# Mutating a minibinder against a Shewanella DUF924 protein

The target is a DUF924 domain-containing protein from Shewanella.

Target sequence: MEQFLQQWFHHYEKGEGVEAKELSQETLSHWQQLLGGAKSGELEHWQKNPPGRLALILLMGPVAHLLEDEAALALQLKARDLCVSGVDRGFDTQLEPLQRRCFYDPLFYSSKSEDRALLVRLLEGMQSHMATTARPAWSHWYQQASLAN

Starting binder sequence: GRRRMTKRDLVRLQSMVYAMRPRLSAIIGAAERLGEISEENERELVALLREVAERLKDVAREDVVKVLAEQLGAMARTEKIKRRVERIIRETVQ

The predicted pose of the binder on its target:
Amino acid sequence: MEQFLQQWFHHYEKGEGVEAKELSQETLSHWQQLLGGAKSGELEHWQKNPPGRLALILLMGPVAHLLEDEAALALQLKARDLCVSGVDRGFDTQLEPLQRRCFYDPLFYSSKSEDRALLVRLLEGMQSHMATTARPAWSHWYQQASLAN
Amino acid sequence: GRRRMTKRDLVRLQSMVYAMRPRLSAIIGAAERLGEISEENERELVALLREVAERLKDVAREDVVKVLAEQLGAMARTEKIKRRVERIIRETVQ
């Protein structure tokens, strides 16, 4: 999981998202193998700690869509459940701000009003912990979430 | 001309809408609060729709329009905004 997260954030930090065209064939193949493991339940134990749960959320959400997996919509629902239950367990608050934003990724993409309201509340809770250099990013996330409501 | 939409094309379209959802939701949400889509937000919506149309340029326009209208229409709360979004989709993708 550490290798996957290093790869994800390497690309994520370069732009507003991760795109398939920016990934080497080696990376794409590795992520396809990991997604297969997540789908089969082989990686289920990853959810037991904050970085592992973050990795599963990213695999089942944006990675599944990026790879155009035929089950991407169903996997997104599982990613949403991992996010919400992880928040209930306090896993999100143990992550650095950029990781925490990615932990909440399913809520940015949910069509449910309660999930988007939860997202706004969670971002508000982050505000007091944001370093000065991270405040512009936080402001962008908050504006995006608030306008969608 | 163009071919009918396949299951693979549908997955690709759904993935593009997924990637755009935060921006689409913000545009539609702002429109619901204002009762109209601002010129700036309409330009952004048109730009997003043109990107979809270009990436699916080999697929029949009516199939692309139908899926987009269903997905983006579901983001709207009022009939007024839903109809406006559907009109923009037809005018942009056609």

Every structure here is computed, and every effect on binding reflects a prediction model's assessment of the interface, not a measurement.

Step 1. The mutation is Pro22 to Met, in the binder's first helix, where the proline rests against the target's Tyr109. The variant is predicted to bind more weakly, and the starting sequence remains the working design. The model cannot place the variant reliably, so its contacts are unknown. A long, flexible methionine may fit poorly where a compact ring meets the tyrosine.

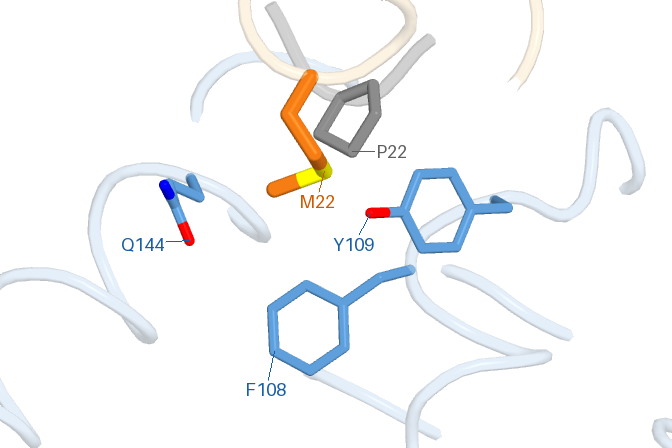
Pro22 to Met near target Phe108, Tyr109 and Gln144, with the old side chain gray, the new one orange and target residues blue. Only one of the repeated predictions is pictured each time, with dashes for its possible hydrogen bonds; some don't hold up in repeat predictions, and the text doesn't count them.

Step 2. Val11, a first-helix residue lying against the target's Glu68 and Glu70, is mutated to Ala. This is predicted to strengthen binding, and Ala11 enters the working design. Alanine touches the same glutamates, so the contacts alone do not explain the gain. Its smaller side chain may sit more easily beside this acidic loop, and it favors a helix more than valine does.

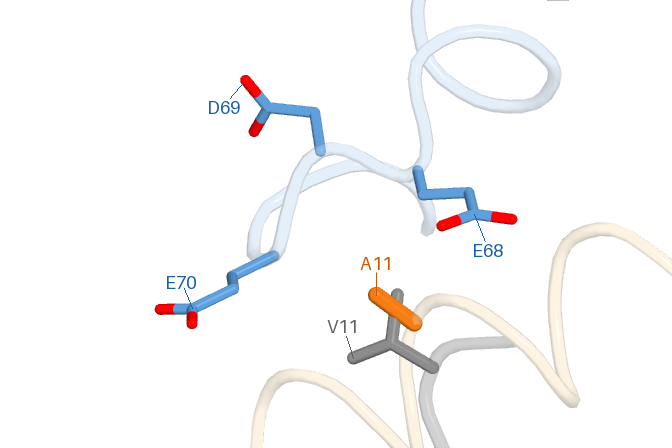
Val11 to Ala beside target Glu68, Asp69 and Glu70.

Step 3. Two mutations come together: Pro22 to Ala, at the contact with target Tyr109, and Gln71 to Ile, where the third helix grazes target Leu73. By the model, the variant is less likely to bind, so neither is kept. Ala22 leaves the tyrosine and only brushes target Gln144, while Ile71 makes no lasting contact. Either could be responsible, although both replacements of Pro22 are consistent with its ring being useful here.

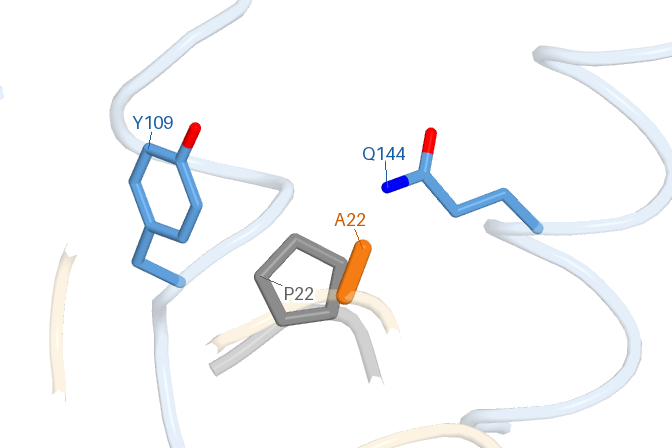
Pro22 to Ala with target Tyr109 and Gln144.

Step 4. Arg12 to Glu alters a first-helix residue that leans on target Glu68, and Ala74 to Leu enlarges a third-helix residue just within reach of target Ser111. The pair is predicted to weaken binding greatly and is dropped. No dependable complex emerges. Repulsion between the new glutamate and the target's acidic loop is a plausible cause, but the leucine's share cannot be separated out.

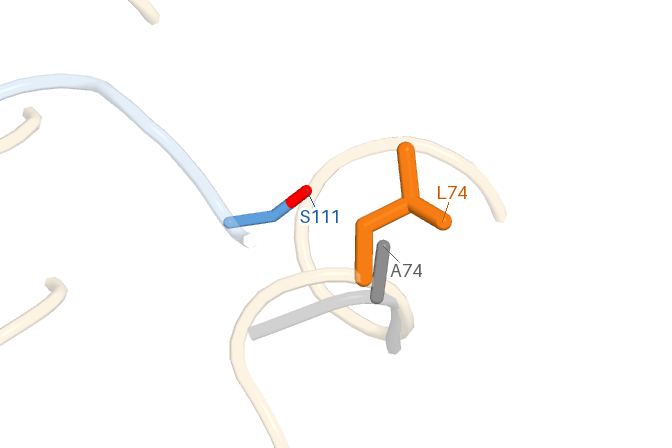
Ala74 to Leu near target Ser111, with the variant overlaid on the earlier design's pose.

Step 5. Farther along the first helix, Gly29 to Glu is combined with Ala30 to Phe. Both original residues lightly touch target Leu147, and the glycine also skims target Ala148. The variant is predicted to bind much more weakly and is set aside. Glu29 forms a salt bridge with target Arg116 and lies against Leu147, but Phe30 finds no stable partner, and the binder's Arg33 stops packing against that leucine. The added bulk may disturb this end of the helix. A new salt bridge does not guarantee a better interface.

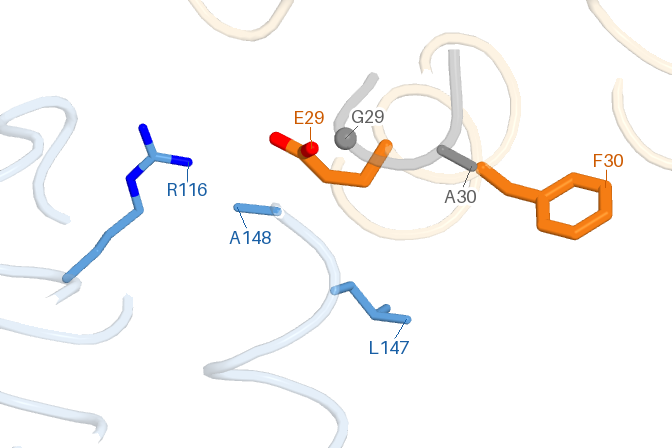
Gly29 to Glu and Ala30 to Phe with target Arg116, Leu147 and Ala148.

Step 6. The mutations are Ser15 to Tyr and Tyr18 to Asn, about a turn apart on the first helix. The serine hydrogen-bonds to the backbone of target His65. The tyrosine nestles against target Pro62, His65 and Tyr109 and hydrogen-bonds to target Asp105. The model rates this variant far less likely to bind, and both originals stay. Its position on the target is uncertain. A bulky ring at 15 could cause crowding, and a short amide at 18 could leave a gap.

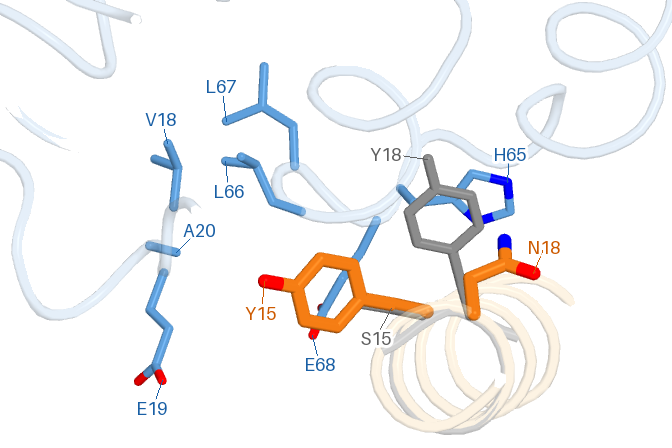
Tyr18 to Asn and Ser15 to Tyr, overlaid on the earlier design's pose, near target Glu19, His65 and Glu68.

Step 7. Tyr18 to Pro changes only the residue that sits among target Pro62, His65 and Tyr109 and bonds to Asp105. Binding is predicted to weaken sharply, so Tyr18 is retained. The model offers no trustworthy placement. Proline lacks both the aromatic ring and the hydroxyl, and its backbone nitrogen cannot donate a helical hydrogen bond, so it may distort the helix as well.

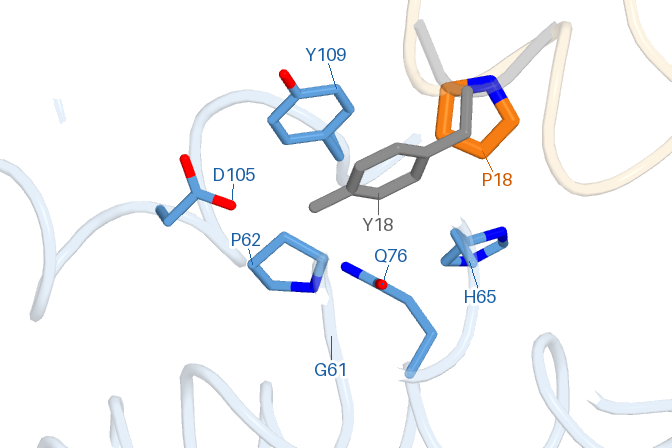
Tyr18 to Pro, overlaid on the earlier design's pose, among target Pro62, His65, Asp105 and Tyr109.

Step 8. Tyr18 to His puts a smaller ring into the same cluster of target Pro62, His65, Asp105 and Tyr109. This variant is predicted to bind more weakly and is not kept. His18 hydrogen-bonds to target His65 and Gln76 and rests against them and Tyr109, but no longer reaches Pro62 or Asp105. The binder's Pro22 and Arg33 pick up contacts with target Phe108 and Ser146, respectively, while Lys7 and Ala11 lose their hold on the acidic loop. A ring seems to preserve part of the fit, but tyrosine's length and hydroxyl appear to suit the site better.

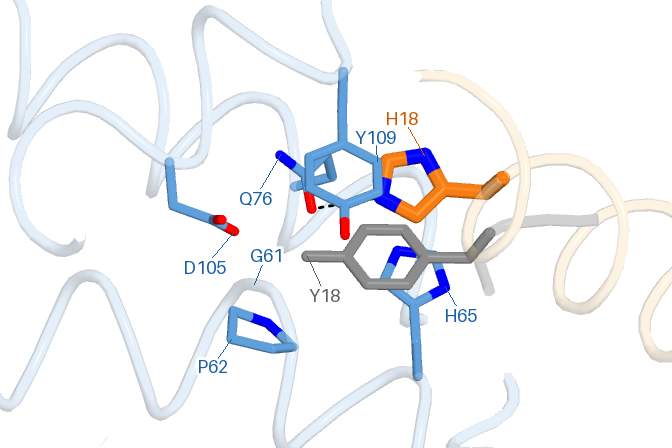
Tyr18 to His among target Pro62, His65, Gln76, Asp105 and Tyr109.

Step 9. Ser25, which makes glancing contact with target Ala148 from the first helix, becomes Ala. Predicted binding is about the same, and the working design keeps its serine. Ala25 settles more fully against Ala148. Such a small nonpolar contact probably adds little, and the serine's hydroxyl seems dispensable.

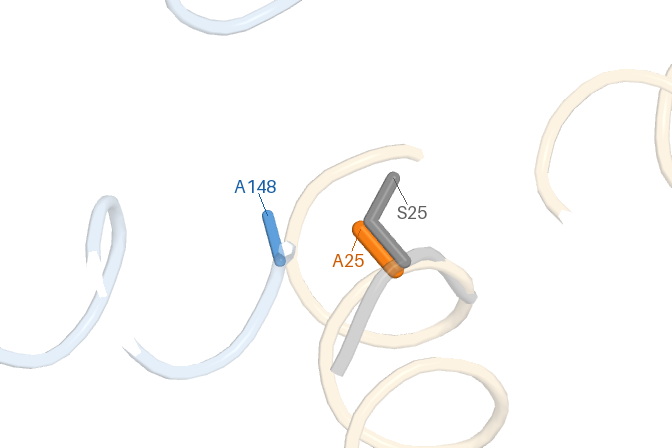
Ser25 to Ala beside target Ala148.

Step 10. Gln14 to Val changes the first-helix residue lying against target Leu73. The variant is predicted to bind much more tightly, and Val14 joins Ala11 in the working design. Valine keeps the leucine contact, and the binder's Arg8 now forms a salt bridge with target Glu68 and a hydrogen bond to its backbone. A compact hydrocarbon side chain is probably a better partner for leucine than a flexible, polar amide. The Arg8 contacts may also contribute.

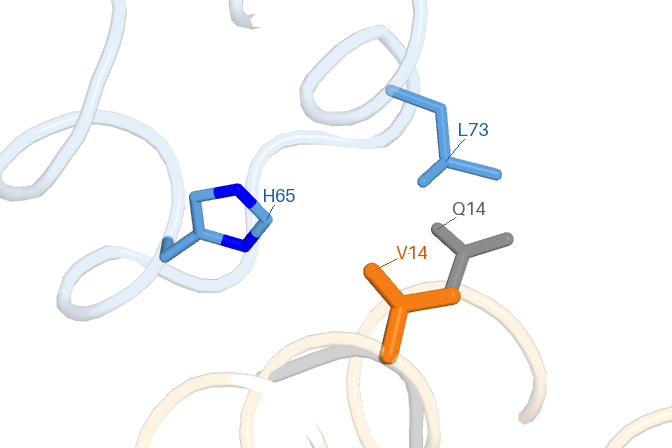
Gln14 to Val with target His65 and Leu73.

Step 11. Arg12 to Met and Arg21 to Leu remove positive charges from the first helix. Arg12 touches target Glu68, while Arg21 lies along target Tyr109 and hydrogen-bonds to its backbone. Together they are predicted to weaken binding severely, and both are discarded. The model settles on no convincing complex. Methionine cannot complement the acidic loop's charge, and leucine's side chain cannot donate a hydrogen bond, so either loss could matter.

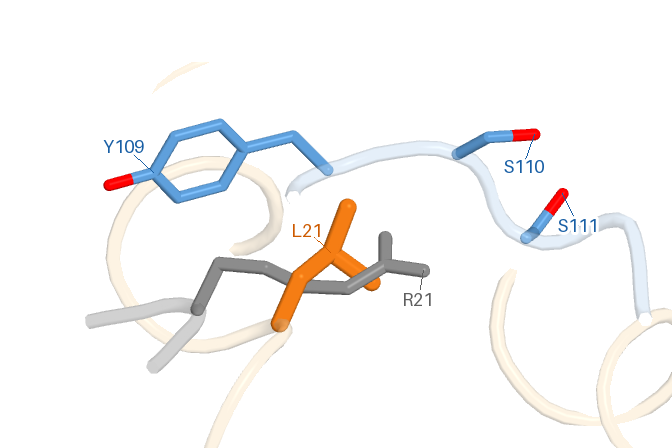
Arg21 to Leu near target Tyr109, Ser110 and Ser111.

Step 12. Toward the end of the first helix, Arg33 hydrogen-bonds to the backbone of target Leu147, and the mutation is Arg33 to Pro. The model finds the variant about as likely to bind, so Arg33 stays. Pro33 has no persistent target contact, and the bonds between the binder's Arg8 and target Glu68 disappear too. Neither interaction seems essential, which also makes Arg8 a less likely explanation for step 10.

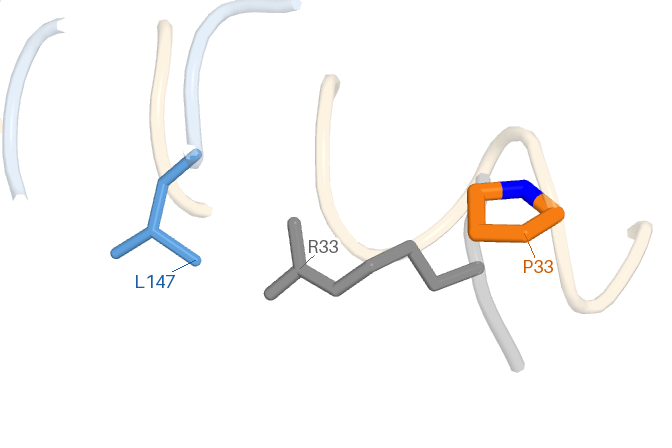
Arg33 to Pro near target Leu147.

Step 13. Ala11 to Val restores the starting residue beside target Glu68 and Glu70, while Val14 to Thr changes the partner of target Leu73. The variant is far less likely to bind, by the model, and is rejected. Val11 touches Glu70 but not Glu68, and Thr14 still meets Leu73. The binder's Ser15 gains contacts with target His65, but Lys7 and Arg8 let go of the acidic loop. Valine at 11 was already disfavored in step 2, and threonine's hydroxyl may be a poor match for leucine, though its separate effect is unknown.

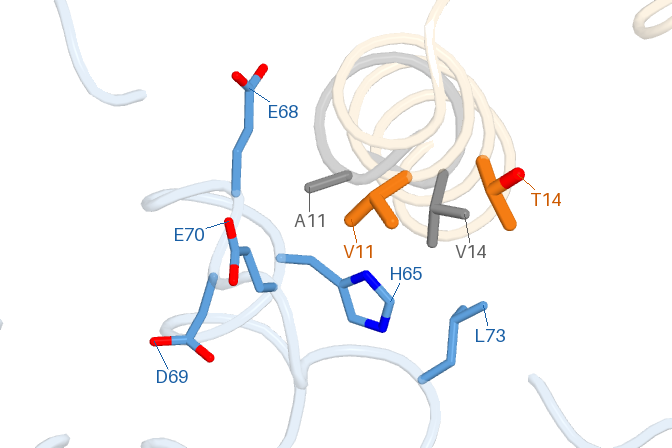
Ala11 to Val and Val14 to Thr with target His65, Glu68, Glu70 and Leu73.

Step 14. Arg8 to Phe and Arg33 to Glu alter opposite ends of the first helix. Arg8 holds target Glu68 through a salt bridge and a backbone hydrogen bond, and Arg33 bonds to the backbone of target Leu147. The pair is predicted to bind far more weakly and is not carried forward. The model cannot say with confidence where it sits. Step 12 tolerated losing these same bonds, so the trouble may lie in what is introduced: a bulky nonpolar ring by the acidic loop, a negative charge by the leucine's backbone, or both.

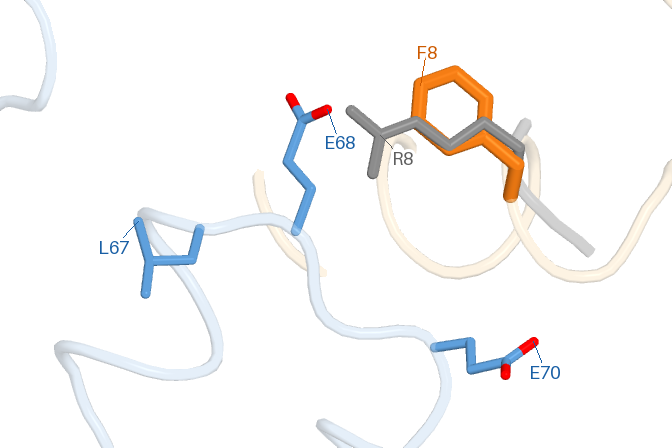
Arg8 to Phe near target Leu67, Glu68 and Glu70.

Step 15. Ala74 to Thr adds a hydroxyl and a methyl where the third helix grazes target Ser111. Predicted binding is essentially unchanged, and Ala74 remains. Threonine is likewise only in light contact with the serine. The binder's Arg8 loses its salt bridge to target Glu68, and Arg77 its hydrogen bond to the backbone of target Asn149, which suggests that these contacts carry little weight.

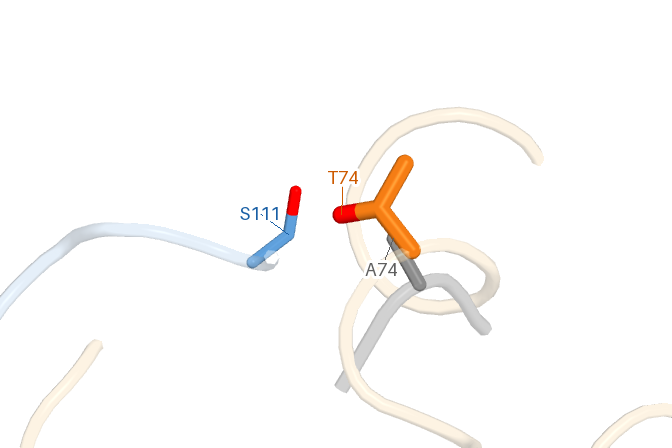
Ala74 to Thr near target Ser111.

Step 16. Arg21 to Lys is paired with Ala74 to Glu. The arginine rests on target Tyr109 and bonds to its backbone, and the alanine just reaches target Ser111. This combination is predicted to strengthen binding, and both mutations pass into the working design. Lys21 preserves the Tyr109 interactions and adds a hydrogen bond to Ser111, while the binder's Pro22 regains its contact with the tyrosine. Glu74 still only skims Ser111. Lysine's amino group may fit this spot better, but neither mutation is tested alone, so the gain belongs to the pair.

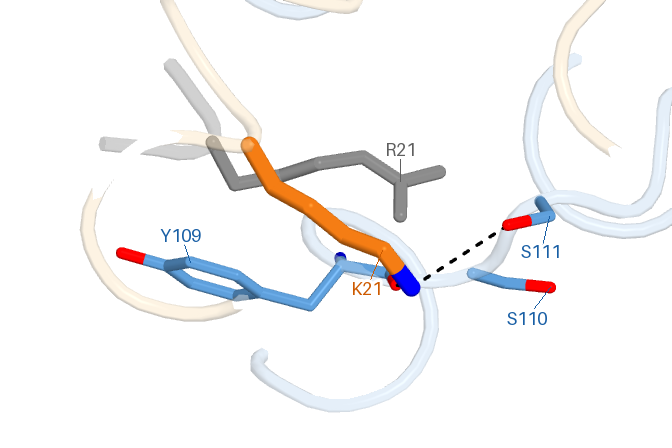
Arg21 to Lys with target Tyr109, Ser110 and Ser111.

Step 17. Lys7, which lies against target Glu70 near the start of the first helix, is mutated to Arg. The variant is predicted to bind about as tightly, and the lysine is retained. Arg7 forms a salt bridge with Glu70. Both residues are long and positively charged, and a salt bridge at the edge of an interface may gain little because water competes for the charges.

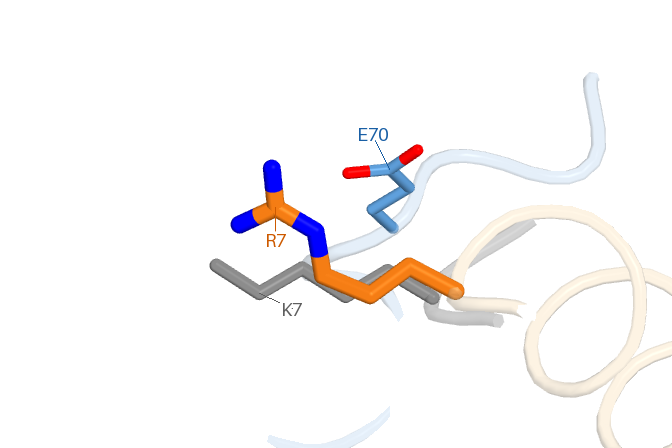
Lys7 to Arg beside target Glu70.

Step 18. Ser15 to Thr adds a methyl to the residue bonded to the backbone of target His65, and Glu74 to Met removes a charge at the light contact with target Ser111. Binding is predicted to weaken greatly, so the working design stands. Thr15 keeps the hydrogen bond and now presses on target Glu68, while the binder's Ala11 and Arg12 lose their contacts with the acidic loop. Met74 remains marginal to the interface. The extra methyl may push the loop and helix apart, although losing Glu74 could also matter.

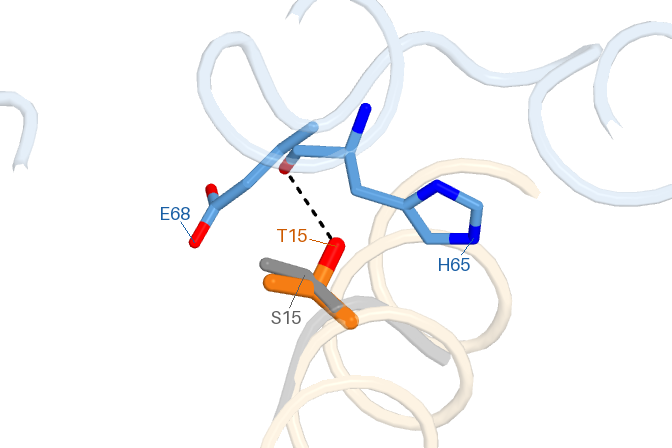
Ser15 to Thr with target His65 and Glu68.

The best design overall comes from step 16 and carries Val11 to Ala, Gln14 to Val, Arg21 to Lys and Ala74 to Glu. It is predicted to bind much more tightly than the starting design, and the model is confident of its interface.

Final binder sequence: GRRRMTKRDLARLVSMVYAMKPRLSAIIGAAERLGEISEENERELVALLREVAERLKDVAREDVVKVLAEQLGEMARTEKIKRRVERIIRETVQ

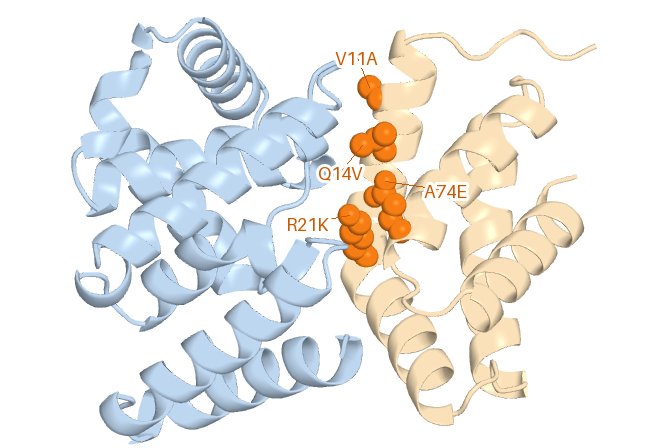
The whole final complex, with the target pale blue, the binder pale orange and side chains that differ from the start as orange spheres.

The predictions favor a binder whose first helix carries the interface. At its center, they favor tyrosine at 18, whose ring meets target Pro62, His65 and Tyr109 while its hydroxyl reaches Asp105. Position 14 does best with a compact nonpolar side chain against target Leu73. Beside the target's Glu68 and Glu70, alanine is preferred at 11, with positive residues retained at 7, 8 and 12, and a small serine at 15 bonds to the His65 backbone. At target Tyr109, the favored arrangement is proline at 22 and a long hydrogen-bond donor at 21, with lysine there and glutamate at 74 supported as a pair. Positions 25 and 33 appear more forgiving.

The predictions argue against replacing Tyr18 or Pro22. They also caution against enlarging 15, 29 or 30, putting threonine at 14, or removing the positive charge at 8, 12 or 21, though that evidence comes from paired mutations. On this target, a close fit along the middle of the helix appears to count for more than added salt bridges at its edges.